Side-chain swaps in a minibinder against a Pirellulaceae glyoxalase family protein

A tyrosine on a helix, its ring flanked by an aspartate and nearby alanine and leucine side chains, was the most distinctive residue of the site. It belonged to the target, a glyoxalase/bleomycin resistance/extradiol dioxygenase family protein from Pirellulaceae.

Target sequence: MTDVSLRLLVIKTHDVPKVVAFYQLLGLNFAAEQHGKGPLHYSAPLGNGIFEIYPLSSEQRSDCTTRLGFAVADPDATVASTDDYGGRVIKPGRDTPWGYMALVSDPDGRTVEIYRA

Starting minibinder, 71 residues: SSKRERRERMVEIVANLLFAQKQVQGLSDEELKSKAKEFLVKHMKKSDEEAEAMAEDILKKIREKIAAAAQ

Here is the predicted structure of the unmutated complex.
Amino acid sequence: MTDVSLRLLVIKTHDVPKVVAFYQLLGLNFAAEQHGKGPLHYSAPLGNGIFEIYPLSSEQRSDCTTRLGFAVADPDATVASTDDYGGRVIKPGRDTPWGYMALVSDPDGRTVEIYRA
Amino acid sequence: SSKRERRERMVEIVANLLFAQKQVQGLSDEELKSKAKEFLVKHMKKSDEEAEAMAEDILKKIREKIAAAAQ
Repeated sequence: MTDVSLRLLVIKTHDVPKVVAFYQLLGLNFAAEQHGKGPLHYSAPLGNGIFEIYPLSSEQRSDCTTRLGFAVADPDATVASTDDYGGRVIKPGRDTPWGYMALVSDPDGRTVEIYRA
Repeated sequence: SSKRERRERMVEIVANLLFAQKQVQGLSDEELKSKAKEFLVKHMKKSDEEAEAMAEDILKKIREKIAAAAQ
């Protein structure tokens, strides 16, 4: 066992509403937040931590090489809706050595693994 | 999931996204439907006809969320 857990994950995007809708498809529940004069962003509980989606500044580039993995109730249902939310199916749900899993890309091109919870 | 379940999920997702934006609570029904339709056409690949129909359901969900928040 380890005492370390993921407390906060932030991703940034040029199209915040679209990316928020994609991750809501996975089951995350976002609320819009704004702190002082900072940018409007979206936050969702994820396990004991927080997953946030921020706008990219004009000088920043997407982190499309980041790979994420989520456990969801019904991976096949999620995958069937992926194209509707700007994602792309890379591999449909199938048994793997790590369990039943599907592979998609998010609207920015991040690879997202979708496991059965 | 059936086609009906996927449509209902999308209605809920878009309603939640729009409700999360504070300025939405000050908009008229027509302004809310217009925002919902615009989002669906631009981001969810819906035809104008499909988006118009879904926008009515989205408006209903947003008004329910506003009423619940006022209690």

All structures were computed rather than measured, and every verdict on binding was a prediction drawn from a modelled interface.

At the start, the binder's first helix laid R9, M10, I13 and L17 across a largely nonpolar patch formed by target V20, A21, Q24, L25, D84 and Y85. Binder F39, in the second helix, met target P17, and binder M44, in the following loop, met target Y85. A script chose the swaps and applied each step to the current lead, meaning the best design so far.

Step 1 was R9L+M44V, replacing the arginine that lay against target L25 and the methionine on target Y85. The variant ranked lower and was dropped. The model could not place it reliably, so its contacts were unknown. The shorter side chains may have fallen short of their partners, but neither swap was tested alone.

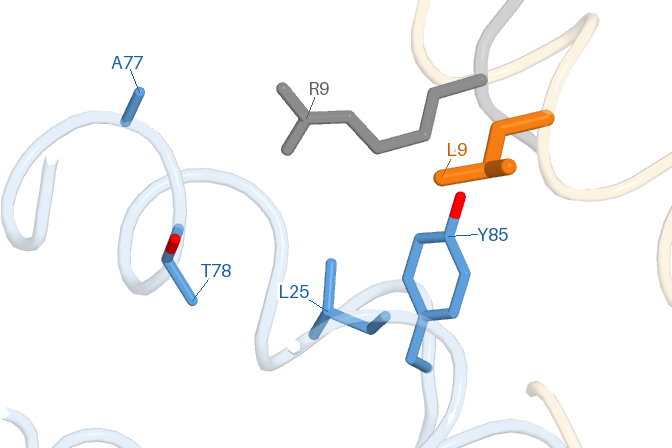
Binder R9L near target L25, A77, T78 and Y85, with the old side chain gray, the new one orange and target residues blue. Throughout, dashed lines are the polar contacts of just the one model drawn; the discussion ignores those that don't recur across predictions.

Step 2 tried S1L+A20Q. The binder's terminal S1 had grazed target A77, and A20, in the first helix, had grazed target A32 and Y42. The prediction hardly moved, and the starting design remained the current lead. L1 only brushed target S81, and Q20 only brushed target F30, A31 and A32, while packing shifted a little elsewhere. Neither larger side chain appeared to find a snug place.

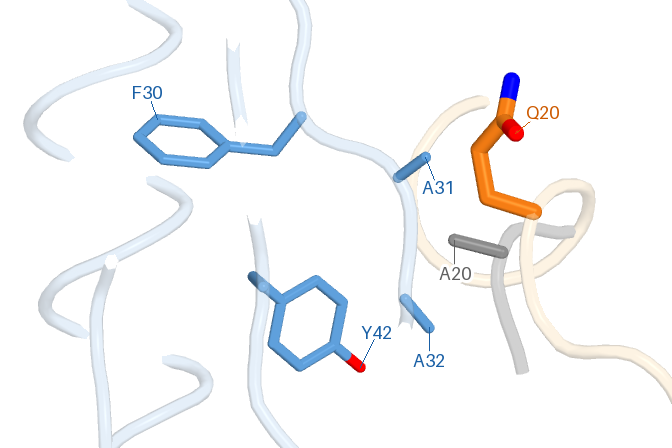
Binder A20Q beside target F30, A31, A32 and Y42.

Step 3, I13L+A20W, changed the same lightly touching alanine along with I13, which sat among target A21, Q24, L25 and Y85 and had a backbone hydrogen bond to Q24. This pair came out behind in the prediction and was discarded. No trustworthy pose emerged. Leucine's different branching might have fitted the central patch poorly, or tryptophan might have been too bulky at its edge.

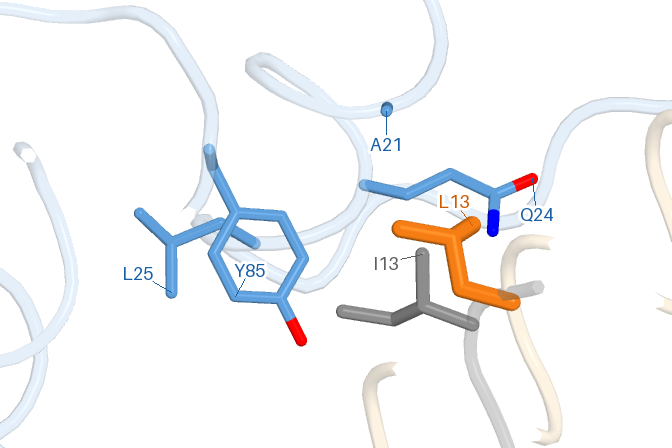
Binder I13L among target A21, Q24, L25 and Y85.

Step 4 made the single swap L17H, where the first-helix leucine had rested on target V20. The ranking was about the same, and leucine stayed. Histidine kept V20 and also reached target P17 and Y42. Its broader contact may have been offset by the cost of burying a polar ring.

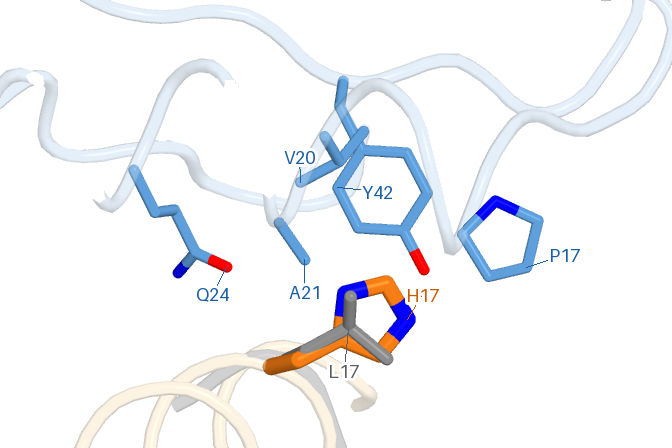
Binder L17H with target P17, V20, A21, Q24 and Y42.

Step 5 combined two first-helix swaps, R6K+K22P. R6 had skimmed target A80 and S81, and K22 had no consistent partner. The modelled interface improved, making this the current lead. K6 lay against target A80 and hydrogen-bonded to its backbone, P22 rested on target A32 and L40, and binder H43 gained contact with target K18. A lysine amine suits an exposed backbone carbonyl, and proline offers a nonpolar surface, but the gain could not be assigned to either swap.

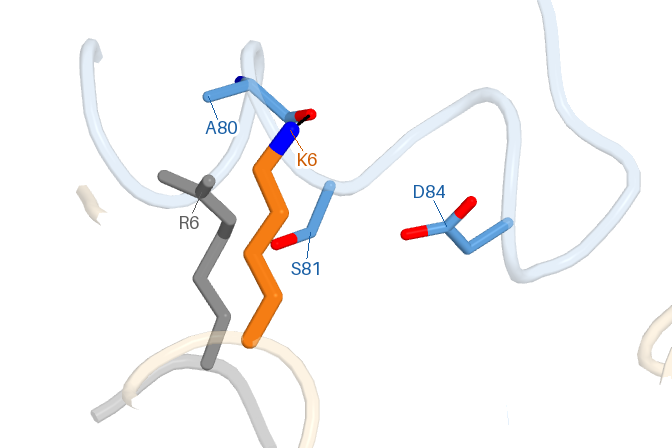
Binder R6K near target A80, S81 and D84.

Step 6 was K6Y+F39Y, altering the lysine bonded to target A80 and the phenylalanine on target P17. The swaps were predicted to impair binding severely and were not kept. The variant had no dependable pose. Losing the lysine's flexible reach could have contributed, as could pushing a hydroxyl into the nonpolar contact at binder position 39.

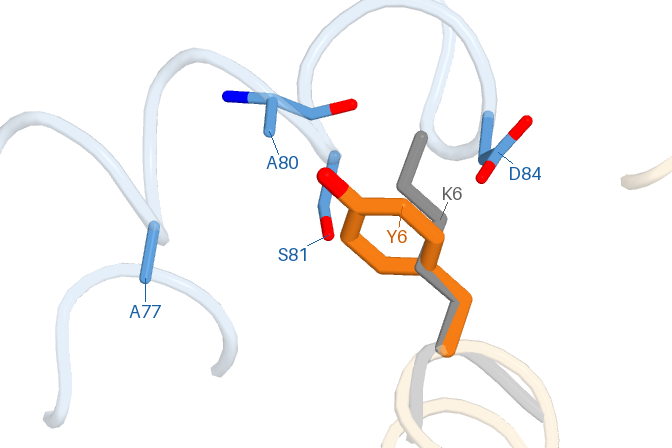
Binder K6Y, with the variant laid onto the earlier design's pose, near target A77, A80, S81 and D84.

Step 7 tested M10I alone. This first-helix methionine had lain against target D84 and Y85. The variant ranked far lower, so methionine stayed. The model no longer settled on a convincing complex. Since isoleucine is also nonpolar, shape probably mattered: a long, flexible chain can lie along a tyrosine ring in a way that one branched near the backbone may not.

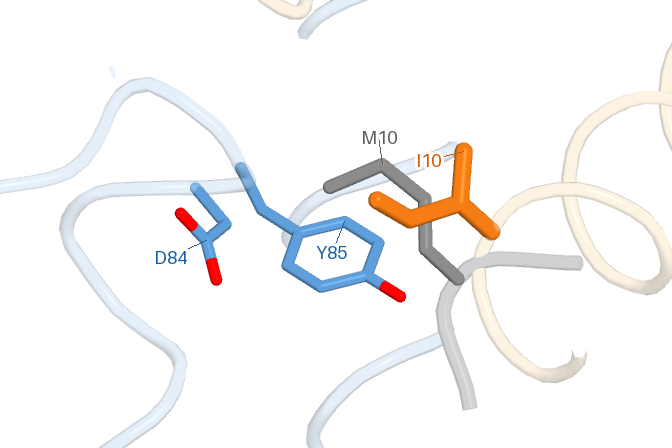
Binder M10I beside target D84 and Y85.

Step 8 introduced Q21R in the first helix, where glutamine had only skirted target A32 and Y42. It came out level with the current lead and was not adopted. Arginine touched the same residues and target L40, all faintly, and formed no salt bridge that might have rewarded its charge.

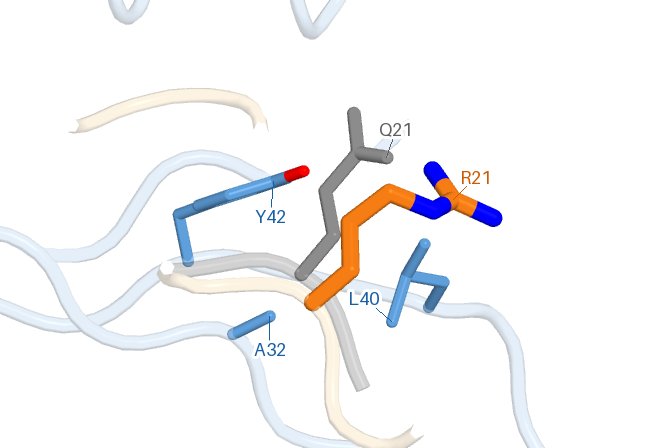
Binder Q21R near target A32, L40 and Y42.

Step 9 gave the same loosely engaged glutamine the opposite charge, Q21D. Predicted binding was essentially unchanged, and Q21 remained. Aspartate also just grazed target A32 and Y42. The tolerance for either charge suggested that this position faced mostly solvent.

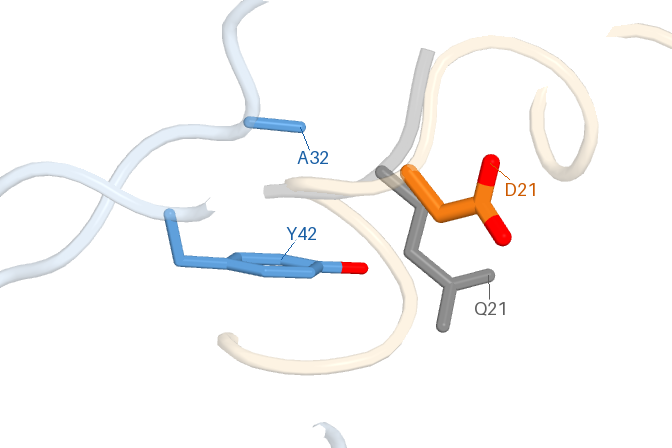
Binder Q21D near target A32 and Y42.

Step 10 was R9E+H43I. R9 had leaned on target L25, while H43, in the second helix, had hydrogen-bonded to target D15 and rested against K18. By the model, the result was far less likely to bind, and it was set aside. No reliable pose was found. Isoleucine's side chain cannot make histidine's hydrogen bond, and glutamate is shorter than arginine and opposite in charge, so either swap could have been responsible.

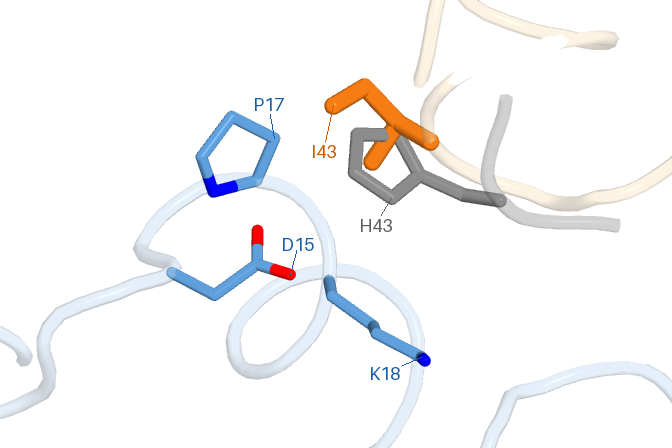
Binder H43I with target D15, P17 and K18.

Step 11, M10E+F39L, replaced the methionine on target D84 and Y85 and the ring on target P17. The modelled interface deteriorated sharply, leaving the current lead in place. The variant's position on the target was uncertain. Glutamate would plausibly be repelled by target D84, and leucine might cover P17 less well, though the two effects were not separated.

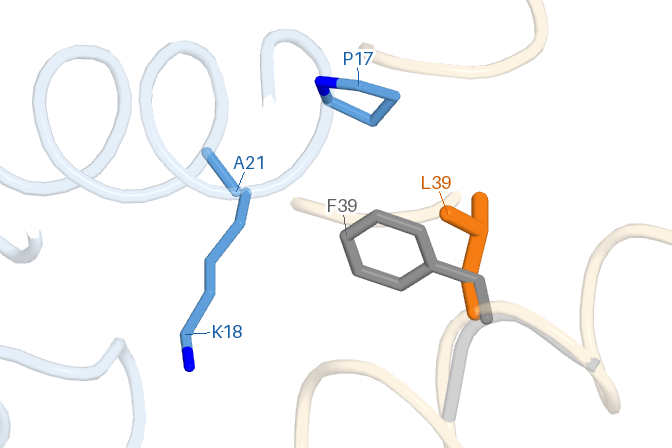
Binder F39L, with the variant laid onto the earlier design's pose, near target P17, K18 and A21.

Step 12 placed M44W in the loop, where methionine had touched target Y85. It ranked lower and was not carried forward. Tryptophan left Y85 for target P17 and A21 and hydrogen-bonded to the backbone of D84. Other contacts appeared, including a salt bridge from binder K6 to target D84, but binder K6, M10 and I13 lost their packing on target A80, D84 and Q24, respectively. The large ring seemed to have made its new contacts at the expense of the existing fit.

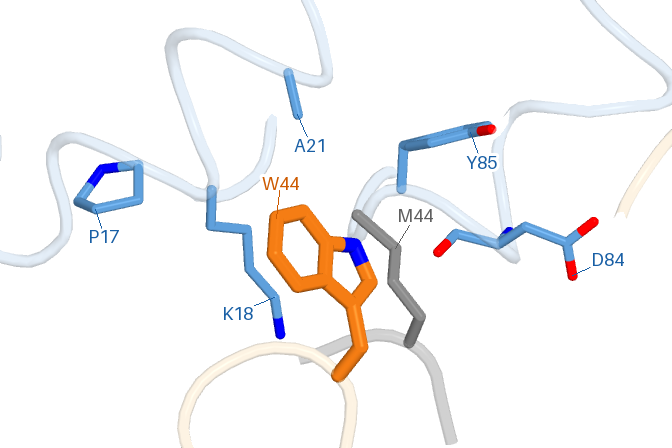
Binder M44W among target P17, K18, A21, D84 and Y85.

Step 13 tried M10V+N16H, changing the methionine on target D84 and Y85 and a first-helix asparagine that had just reached target Q24. The pair came out far behind in the prediction and was dropped. It yielded no credible pose. Histidine's share was unknown, but valine is branched like isoleucine and shorter still, so the result was consistent with a need for methionine's reach.

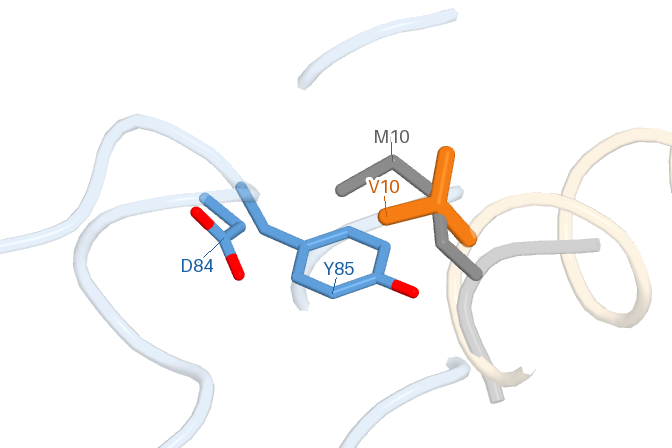
Binder M10V beside target D84 and Y85.

Step 14 made N16S alone, at the asparagine in glancing contact with target Q24. This design ranked far higher and became the current lead. Serine hydrogen-bonded to Q24, while the backbone bond from binder I13 to that residue disappeared. Binder L17 gained packing on target A21 and Q24, and binder H43 on target P17. The smaller side chain probably let the helix settle closer while still offering a polar partner.

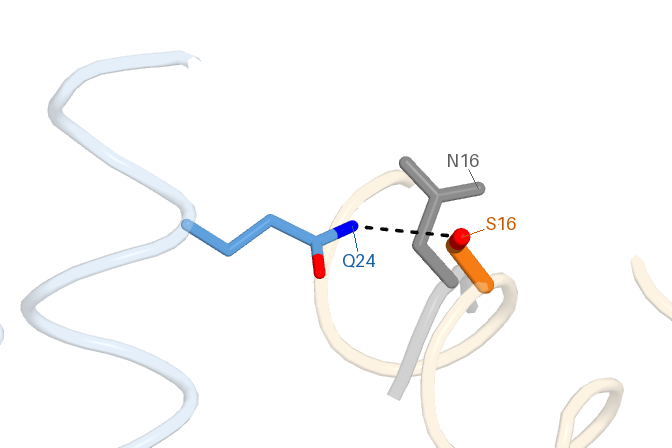
Binder N16S next to target Q24.

Step 15 was P22A. In the current lead, this proline touched target A32 and L40 only lightly. The swap was predicted to improve binding and was carried forward. Alanine had no lasting contact with the target, so the benefit was probably indirect, perhaps a more regular helix once the proline was gone. Binder Q21 now rested on target L40, L17 reached target P17, and I13 regained its backbone bond to target Q24. Binder L17 lost target A21 and Q24, and S16 lost its hydrogen bond, hinting that serine's size mattered more than that bond.

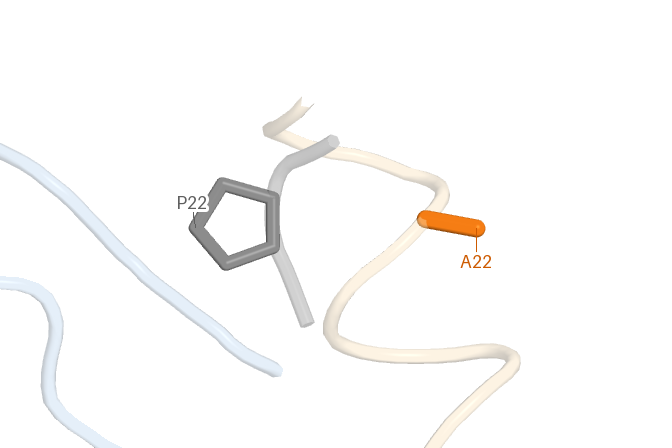
Binder P22A, with the old binder laid onto the new pose and no target residue close enough to be drawn.

Step 16, K6R, restored the original arginine where lysine had hydrogen-bonded to the backbone of target A80. The ranking held about steady, and K6 was retained. Arginine lacked the bond and merely brushed target A80 and D84. The bond therefore seemed to be worth little in this background, raising the possibility that step 5 had benefited from removing binder K22.

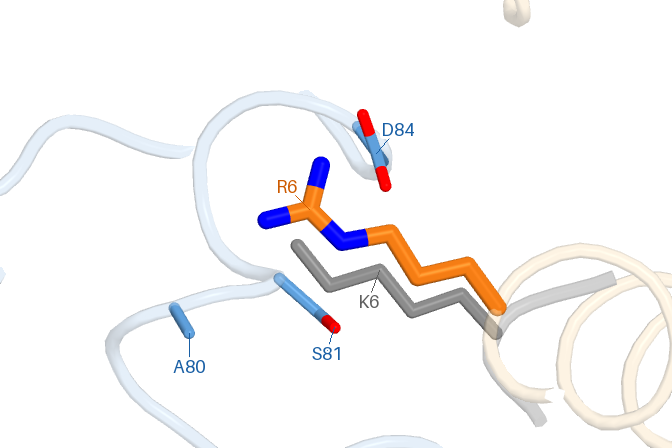
Binder K6R near target A80, S81 and D84.

Step 17 made A20S, at an alanine that by then sat against target A31. The model judged the variant less likely to bind, and alanine stayed. Serine kept the A31 contact and added a hydrogen bond to the backbone of target A32, so the contacts did not explain the loss. Stripping water from the hydroxyl, or serine's weaker preference for helices, may have outweighed the bond.

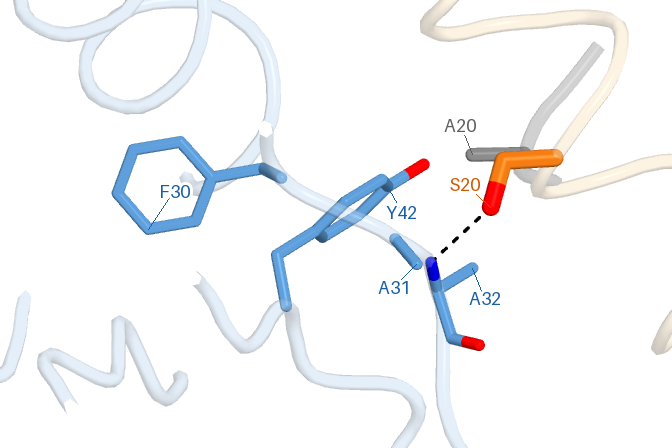
Binder A20S beside target F30, A31, A32 and Y42.

The best design overall came from step 15 and differed from the start by R6K+N16S+K22A. It ranked far higher than the starting design, and its interface was predicted with confidence.

Final sequence: SSKREKRERMVEIVASLLFAQAQVQGLSDEELKSKAKEFLVKHMKKSDEEAEAMAEDILKKIREKIAAAAQ

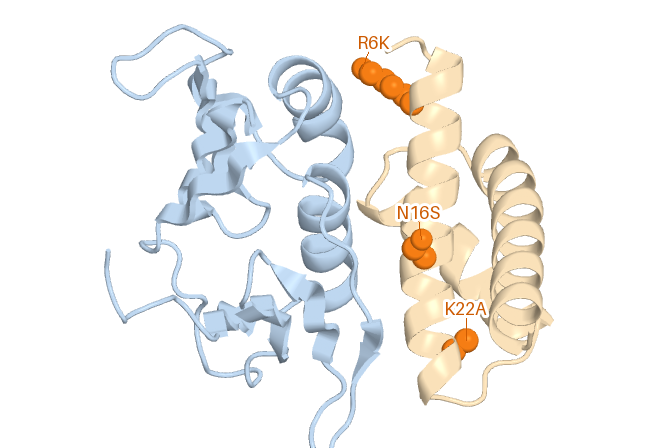
The whole final complex, with the target pale blue, the binder pale orange and the side chains that differ from the start as orange spheres.

Against this target, the predictions favored a closely fitted nonpolar core: binder I13 among target A21, Q24, L25 and Y85, with flexible methionines at binder positions 10 and 44 against Y85. Beside it, binder L17 covered target P17, V20 and Y42, although histidine had been tolerated there. Binder F39 set an aromatic ring on target P17, K18 and A21, and H43 supplied a hydrogen bond to target D15. The case for the methionines rested on single swaps, whereas binder R9, I13, F39 and H43 were changed only in pairs, making their individual importance less certain.

Around that core, the predictions favored small binder residues: serine at 16 near target Q24, alanine at 20 against target A31, and helix-friendly alanine at 22. Binder Q21 and V24 extended the interface to target L40 and A32, respectively. Position 21 had accepted either charge, and position 6 took lysine or arginine. The changes to avoid, by the model, were a branched or probably an acidic side chain at 10, tryptophan at 44 and serine at 20. Those last two each added a hydrogen bond and still ranked lower, so the predictions gave more reason to preserve the fit than to add contacts.